# Reading the interface of a minibinder for RsmD

The target is RsmD, a 16S rRNA (guanine(966)-N(2))-methyltransferase from the bacterial candidate phyla, and the binder is a helical miniprotein of 70 residues. Every structure and binding effect here is a computed prediction, not a measurement.

Target sequence: MIRLIGGDYKNHDIKTEHLLGKNTRPSSAIIRKSLFDLLGKIEGKRCLDLFAGSGVLGIEALSRKAKFVFFIDKDKSAIMQIKKNLNEMNFGNKSEVHNTDYRMALRALSKRNELFDIVFLDPPYRLTEAFDVINHIAGAGIMKKESVGVLLSNAKKHFGFENVEIIKDKLFTQTRITIFKGV

Starting binder: MDDPEEYADMIDEFSGNDIDNAELFEMVLRKYREEKGLGPFSDKELEEIFDKVLVLYFDRQGEEWQEENQ

This is the structural model for those sequences.
Amino acid sequence: MIRLIGGDYKNHDIKTEHLLGKNTRPSSAIIRKSLFDLLGKIEGKRCLDLFAGSGVLGIEALSRKAKFVFFIDKDKSAIMQIKKNLNEMNFGNKSEVHNTDYRMALRALSKRNELFDIVFLDPPYRLTEAFDVINHIAGAGIMKKESVGVLLSNAKKHFGFENVEIIKDKLFTQTRITIFKGV
Amino acid sequence: MDDPEEYADMIDEFSGNDIDNAELFEMVLRKYREEKGLGPFSDKELEEIFDKVLVLYFDRQGEEWQEENQ
């Protein structure tokens, strides 16, 4: 169970049974609170949860009145659980859910001319993969210049991104939150 | 002319739990075309049909979600 921190569904628990026995970590409540405090206004925003996992980042955005959220994950069990949680919360009309690898999802979204105000990036723990993700996003053209990306990464890893403007960079014990301008 | 929907059906059949690999799409597109007795793709032809098939497959997932949430 993961508890929502804010918005209309504050203190609602979402189910995460698909994470049992998996090498996947959901963001802690402290990290999510800090992330959304740093982001500010969510209402009316179109969001992309590109490595959705539990879906908690995208669902938190919906609880905070995001206009629409796309949930992407290559793990079918994750996608099935996200769908159940969204249905229980009546978020079906405000979401799209895709069981797809992120590279192919970005390519499809690009061809659909989709644009996002906020992109959540909580990829598996591999620093080189996080760098590749931002490059793929830039190539897909799915962010506006006023858009923001939110990257969650390992606190012990340092990365520098050429041609990426960092807005916020906040370090916790195990997690770094990086907010960057649209690419 | 190639039918993107027929390719999308084939990819659905083989993808199982995971559609995570552009290489899988390309392999299926080439195999299906060979089985139909068509010549190999040019790079441009492959890119064009790949994108059409990918968008169809992606759109089907969105439609399934909307049906499930009715």

The site spans a target helix carrying Met104, Arg107, Lys111 and Arg112, a strand and loop running from Ser95 to Asp101, and another helix carrying Lys83. Each variant is compared with the parent sequence, meaning the best design so far, and only improvements are carried forward.

## Between the target's strand and helix

The binder's Phe58 nestles among the target's Ile72, His98, Ala105, Ala108, Leu109 and Arg112. Does Phe58Glu make binding drop? Yes, the prediction is far worse, and the variant has no reliable docked position. A charged carboxylate is probably a poor substitute for an aromatic ring in this largely nonpolar hollow.

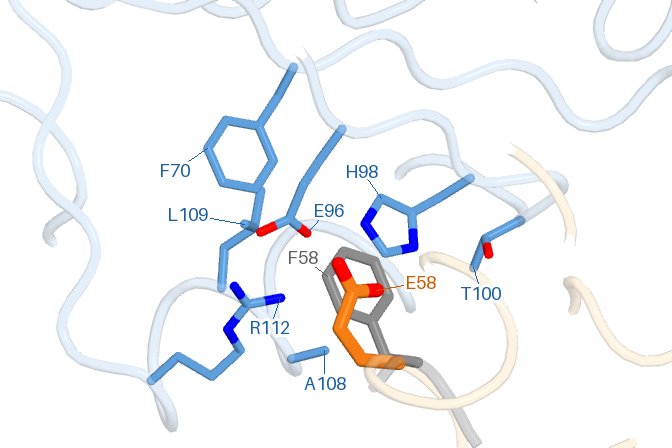
Phe58Glu laid onto the parent's pose near target His98, Ala108, Leu109 and Arg112, with the old side chain gray, the new one orange and target residues blue. Only one of the repeated predictions is pictured each time, with dashes for its possible hydrogen bonds; the text follows the consensus of the predictions, so the two can differ.

## Along the basic rim

Suppose we swap in Asp18Arg and Ala22Glu, where the old binder residues only graze the target's Lys74 and Met104, respectively. Is that an upgrade? Yes, a predicted upgrade, and both mutations enter the parent sequence.

Arg18 rests against target Asn99, while Glu22 forms a salt bridge with Arg107. The binder's Ile19 gains a backbone hydrogen bond to Asn99, though Phe58 loses touch with Ile72. Better charge pairing and a better seated loop could both contribute, so neither mutation gets sole credit.

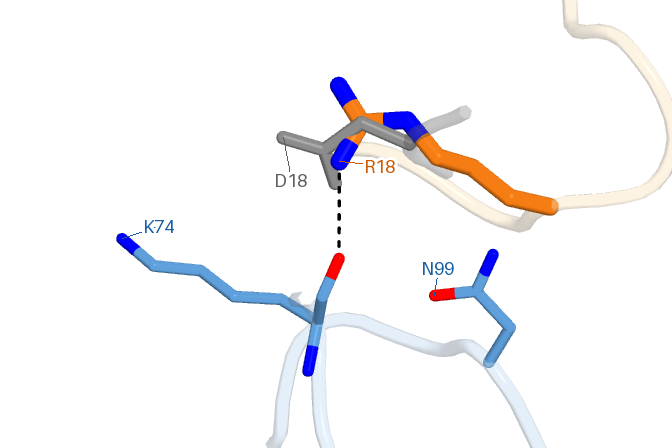
Asp18Arg near target Lys74 and Asn99, with the old binder laid onto the new pose.

The binder's Asp59 forms a salt bridge with target Arg112. Would you expect Asp59Thr to help engagement? The model says it should help, and Thr59 joins the parent sequence.

Threonine hardly reaches Arg112, but the binder's Val55 now leans against that arginine, and Phe58 regains Ile72 and adds Thr100. An exposed salt bridge can be worth little, and closer packing nearby may more than repay its loss.

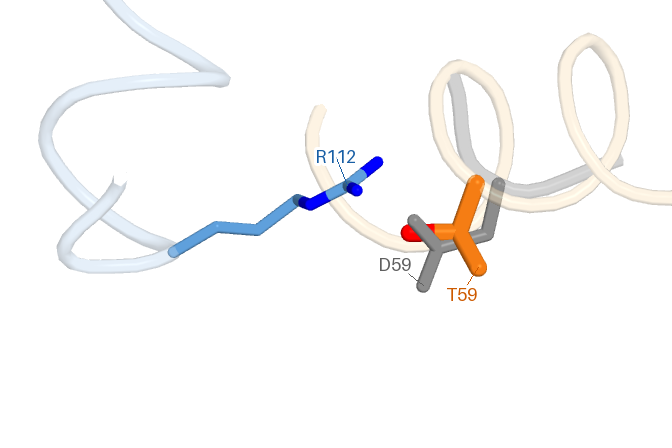
Asp59Thr beside target Arg112.

## The third helix meets the strand

The binder's Gln61 hydrogen-bonds to target His98, Thr100 and the Asn99 backbone. Trp65 lies among Lys83, Leu86, Asn87, Glu96 and Val97, and hydrogen-bonds to Gly92 and Ser95. After Gln61Leu and Trp65Val, is binding more or less avid? Much less avid, the model suggests.

Leu61 merely brushes Asn99 and Thr100, Val65 keeps only Lys83 and Val97, and Ile19 loses its backbone bonds. Neither new side chain can hydrogen-bond, and valine covers far less surface, but their separate costs are unknown.

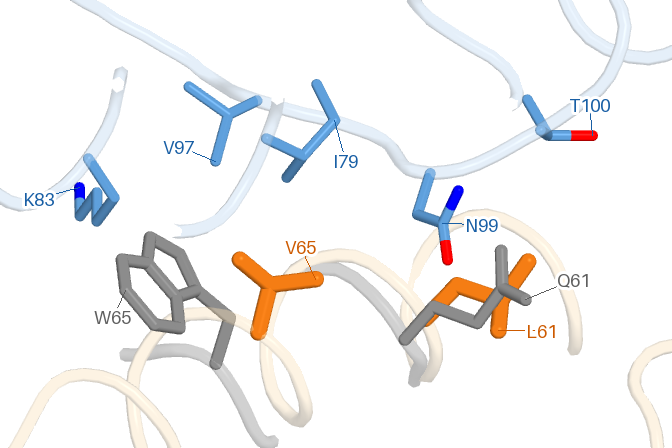
Gln61Leu and Trp65Val near target Lys83, Val97, Asn99 and Thr100, with the old binder laid onto the new pose.

## The loop and the helices around it

Asn21, in the binder's loop, lightly touches target Asp101 and Met104. How should Asn21Thr compare with the parent? Binding is likely to be badly impaired. Thr21 only skims Met104, while Arg18 and Ile19 lose their hold on Asn99. Asparagine may support a loop shape that branched threonine disfavors.

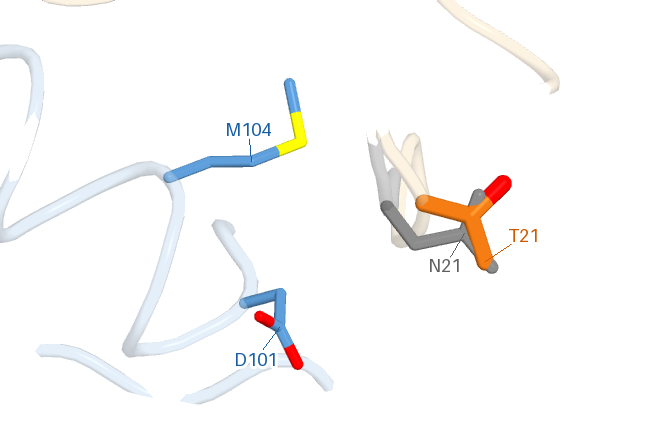
Asn21Thr near target Asp101 and Met104.

Tyr7 in the binder's first helix and Arg33 in its second make no lasting contact with the target. Tyr7Trp with Arg33Ala: good idea or bad idea? Bad, with a large predicted drop. Neither replacement engages the target. Ile19 loses Thr100, although Glu22 gains Met104 and the binder's Glu47 pairs with Arg107. These contacts do not explain the size of the drop.

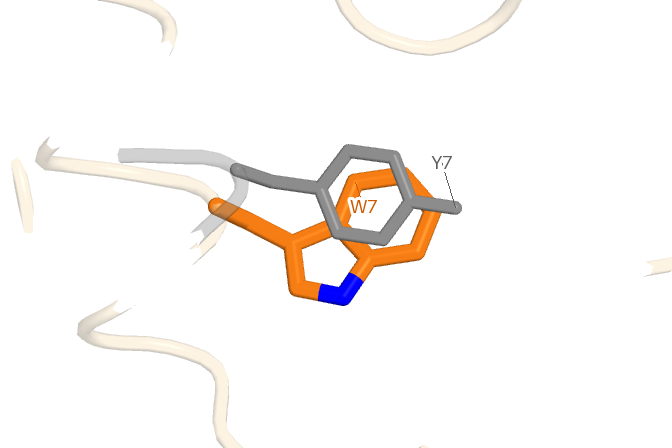
Tyr7Trp, with no target residue close enough to draw.

The binder's Asp20 sits at the fringe of target Asp101 and Met104. Does binding drop with Asp20Phe? Yes, it drops in the prediction. The ring settles against Met104, and Ile19 picks up contacts with Lys74, Asn99 and Asp101. However, Ile19 loses its backbone bonds and Arg18 leaves Asn99, so the added packing seems to come at the expense of loop alignment.

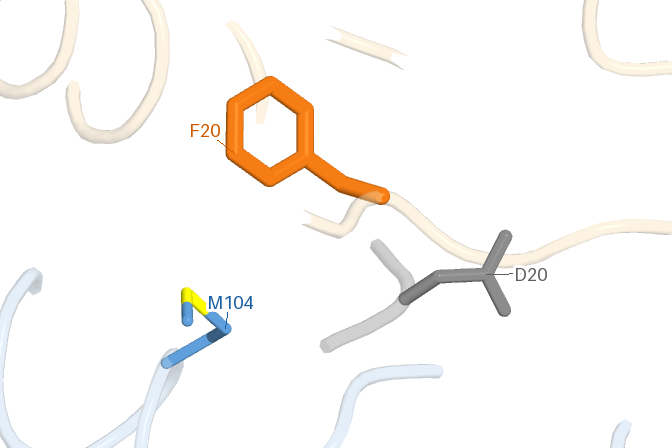
Asp20Phe beside target Met104.

The binder's Ile19 bonds through its backbone to target Asn99 and Asp101, while its side chain meets Thr100 and Met104. Would swapping in Ile19Ala be an upgrade? No, it is a large predicted downgrade. Ala19 holds no persistent contact, and Arg18 slips off Asn99. Alanine has the same backbone groups, which suggests that the larger side chain holds them in position.

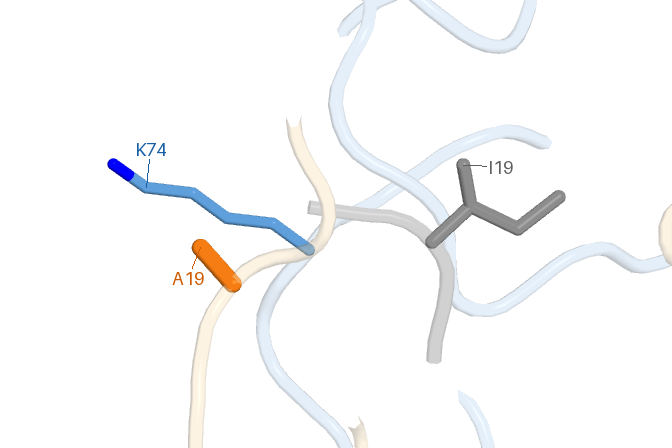
Ile19Ala near target Lys74, with the old binder laid onto the new pose.

## Around Met104

Phe25, on the binder's second helix, presses against target Met104. Should Phe25His help the binder engage? No, it is expected to hinder engagement severely. His25 does not keep the contact, the loop releases Asn99, and Phe58 loses Thr100. A smaller, more polar ring is probably a poorer partner for methionine.

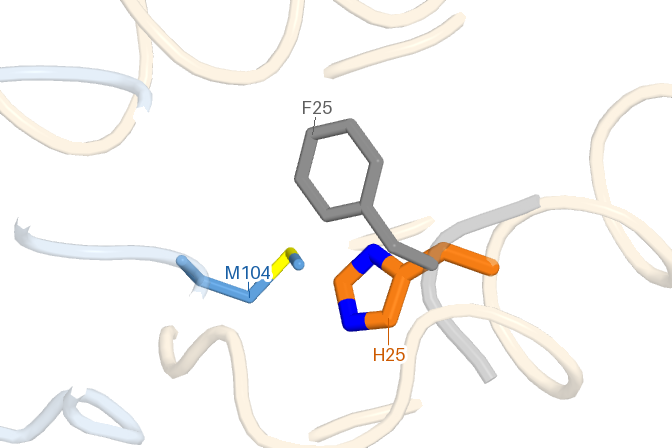
Phe25His near target Met104.

The binder's Phe50 lies against both Met104 and Arg107 of the target. Does Phe50Val bind more or less avidly? Far less avidly, by prediction. Val50 keeps Arg107 but not Met104, and Ile19 loses its backbone bonds and its Thr100 contact. Valine appears too short to complete the nonpolar cluster around the methionine.

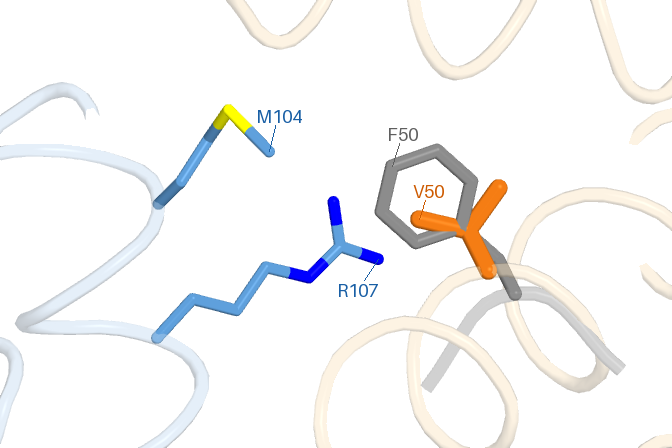
Phe50Val with target Met104 and Arg107.

## The binder's body and its contact edge

The binder's Tyr7 stays clear of the target. What should we expect from Tyr7Trp alone? Binding is likely far weaker than the parent's. Trp7 also stays clear, yet Arg18 and Ile19 let go of Asn99, perhaps because the bigger ring disturbs the binder's own packing. This mutation could account for the earlier loss with Arg33Ala, though that does not show Arg33Ala is harmless.

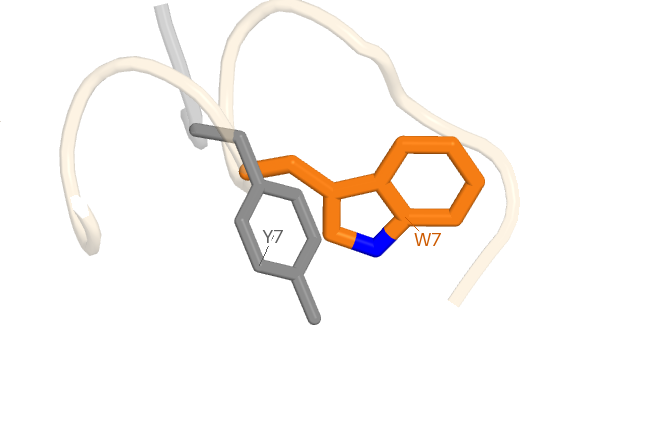
Tyr7Trp on its own, with no target residue within drawing range.

The binder's Ile19 lies along target Asn99 to Asp101, and Asn69 touches Gly92. Is Ile19Ala with Asn69Ala a good idea or a bad one? Bad, as predicted binding falls steeply. Ala69 still meets Gly92, but Ala19 disengages, and the Arg18 contact, the Glu22 salt bridge and Val55's contact with Arg112 all go. Ile19Ala is already costly alone, so little can be concluded about Asn69Ala.

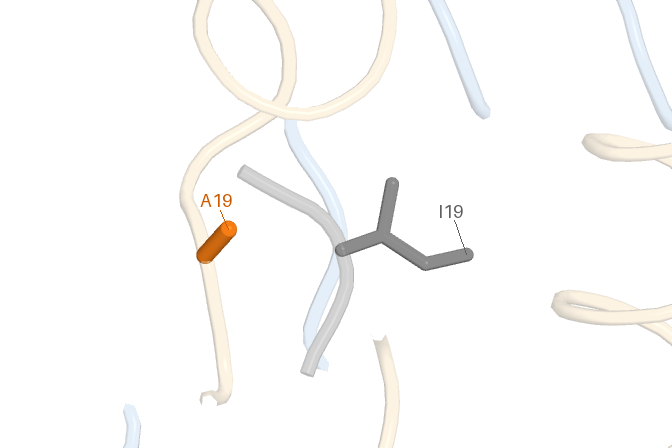
Ile19Ala, with the old binder laid onto the new pose and no target residue near enough to show.

Ile49, on the binder's third helix, has no regular partner on the target. Does the conservative Ile49Leu lower binding? Yes, sharply, according to the model. Leu49 finds no partner either, but Ile19 loses its grip from Asn99 to Asp101. A shift within the binder is possible, though the contacts do not reveal the cause.

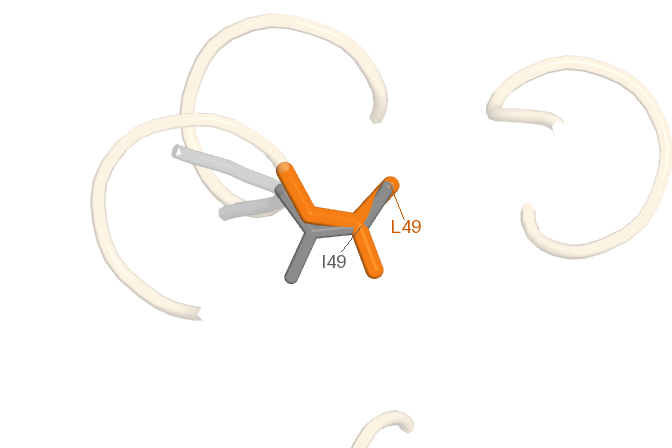
Ile49Leu, with no target residue close enough to draw.

Suppose Asp20Phe comes with Val28Ile. The binder's Asp20 grazes target Asp101 and Met104, while Val28 does not engage the target. Is this an upgrade? No, the computed downgrade is large. Phe20 now only brushes Met104, Ile28 makes no stable contact, and the loop loses Asn99. The drop exceeds that of Asp20Phe alone, hinting that Val28Ile adds a cost in this setting.

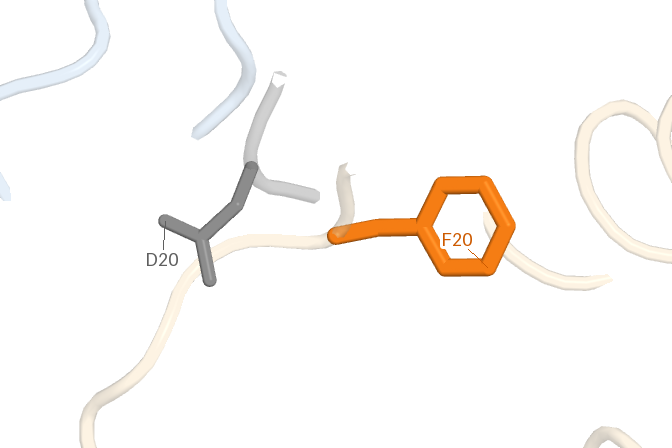
Asp20Phe, with no target residue within drawing range.

## The target's helix and neighboring loop

The binder's Leu54 fits against target Met104, Arg107 and Ala108. Would you expect Leu54Gly to help? No, it should greatly hinder engagement, the model indicates. Gly54 retains only a faint contact with Met104, and although Val55 gains Ala108, the loop releases Asn99. Glycine probably leaves a cavity, and it also tends to destabilize helices.

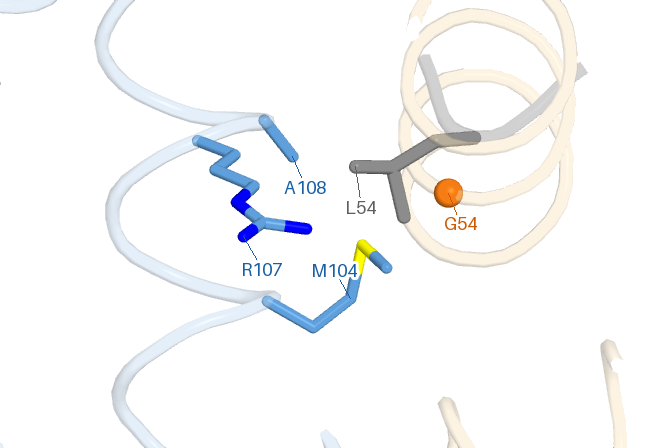
Leu54Gly facing target Met104, Arg107 and Ala108.

Now pair Ile19Ala with Val28Ile, changing one binder residue that meets target Asn99, Thr100, Asp101 and Met104 and another that stands apart. More avid or less? Much less, it seems from the prediction. Neither new residue holds the target, Arg18 loses Asn99, and Phe58 loses Thr100. This resembles Ile19Ala alone, with no sign of rescue by Val28Ile.

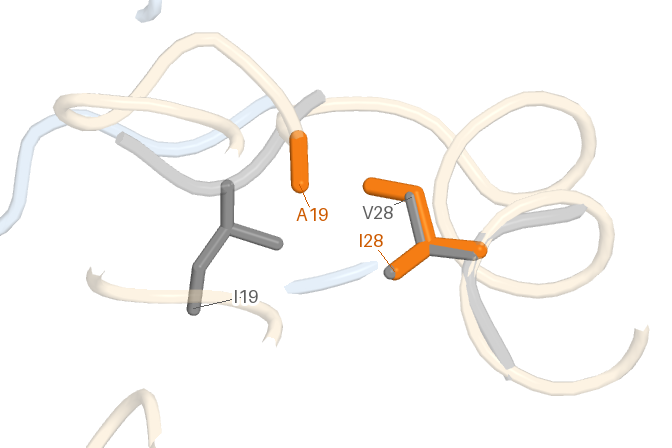
Ile19Ala and Val28Ile, with the old binder laid onto the new pose and no target residue near enough to show.

The binder's Asn21 has only glancing contact with target Asp101 and Met104. How does Asn21Gln compare with the parent? Binding is likely impaired. Gln21 hydrogen-bonds to the Asn99 and Asp101 backbones and meets Thr100 and Met104, while Glu22 also gains Met104. But Arg18 and Ile19 lose Asn99, and Ile19 loses Thr100. Glutamine appears to compete for its neighbor's partners, which may explain why its new bonds bring no net gain.

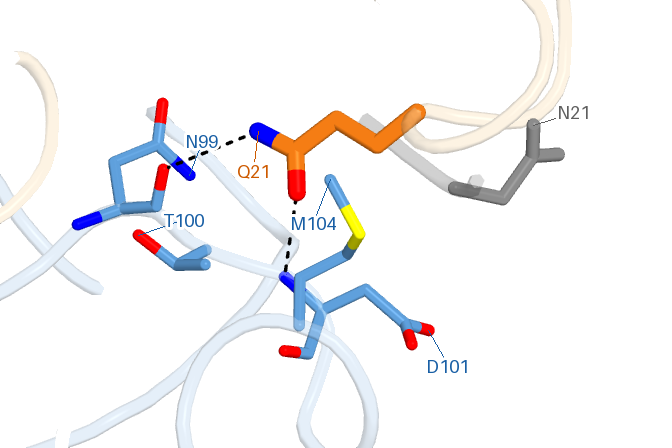
Asn21Gln among target Asn99, Thr100, Asp101 and Met104.

The binder's Ile19 and Phe50 both touch target Met104, with Ile19 also holding Asn99 to Asp101 and Phe50 meeting Arg107. Ile19Ala plus Phe50Val: good idea or bad? Bad, with predicted affinity far lower. Ala19 just skims Asn99 and Met104, and Val50 keeps only Arg107. Glu22 gains Met104, but Arg18 loses Asn99 and Phe58 loses Thr100. Each mutation is costly alone, and together they probably leave the methionine poorly covered.

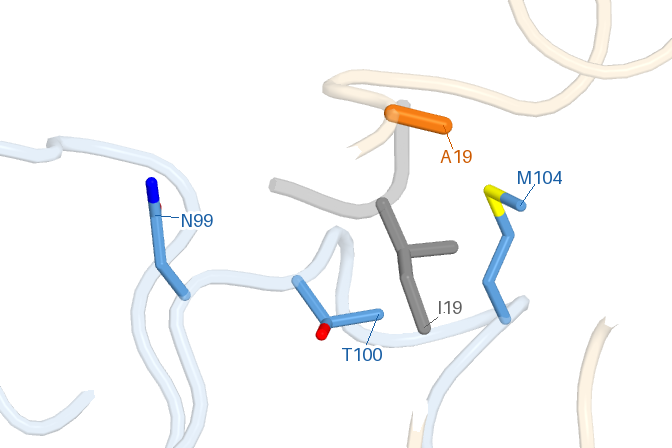
Ile19Ala near target Asn99, Thr100 and Met104.

## What this target wants

The best design carries Asp18Arg, Ala22Glu and Asp59Thr. Its modelled interface is confident, and it is predicted to bind far better than the starting binder.

Final sequence: MDDPEEYADMIDEFSGNRIDNEELFEMVLRKYREEKGLGPFSDKELEEIFDKVLVLYFTRQGEEWQEENQ

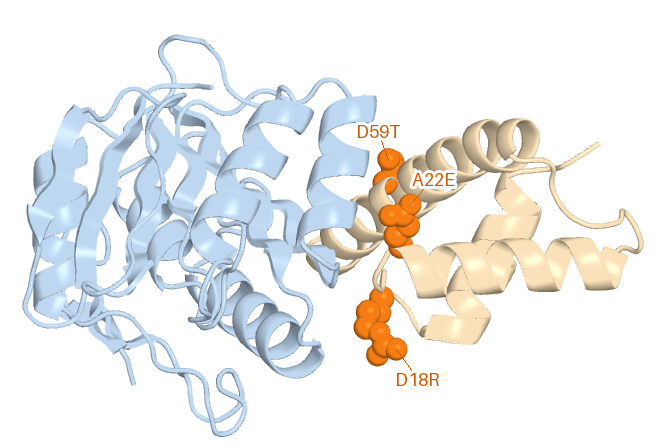
The final complex, with the target pale blue, the binder pale orange and the side chains that differ from the start as orange spheres.

The predictions favor large nonpolar side chains at binder positions 19, 25, 50 and 54, gathered around target Met104, and an aromatic Phe58 between the target's strand and helix. They also favor keeping the hydrogen-bonding Gln61 and the broad Trp65 along the strand, though these are tested only as a pair.

At the rim, the favored design sets the binder's acidic Glu22 and Asp51 against target Arg107, with Asp51 also reaching Lys111 and Glu68 pairing with Lys83. Yet neutral threonine is preferred to aspartate at position 59, so not every basic residue needs a salt bridge.

The most fragile feature is the binder's loop, where Arg18 meets target Asn99 and the Ile19 backbone pairs with Asn99 and Asp101. The predictions favor leaving Asp20 and Asn21 in place beside it. They argue against shrinking the nonpolar anchors or making them polar, against adding contacts that displace the loop, and against assuming that residues away from the target, such as Tyr7 and Ile49, are free to change.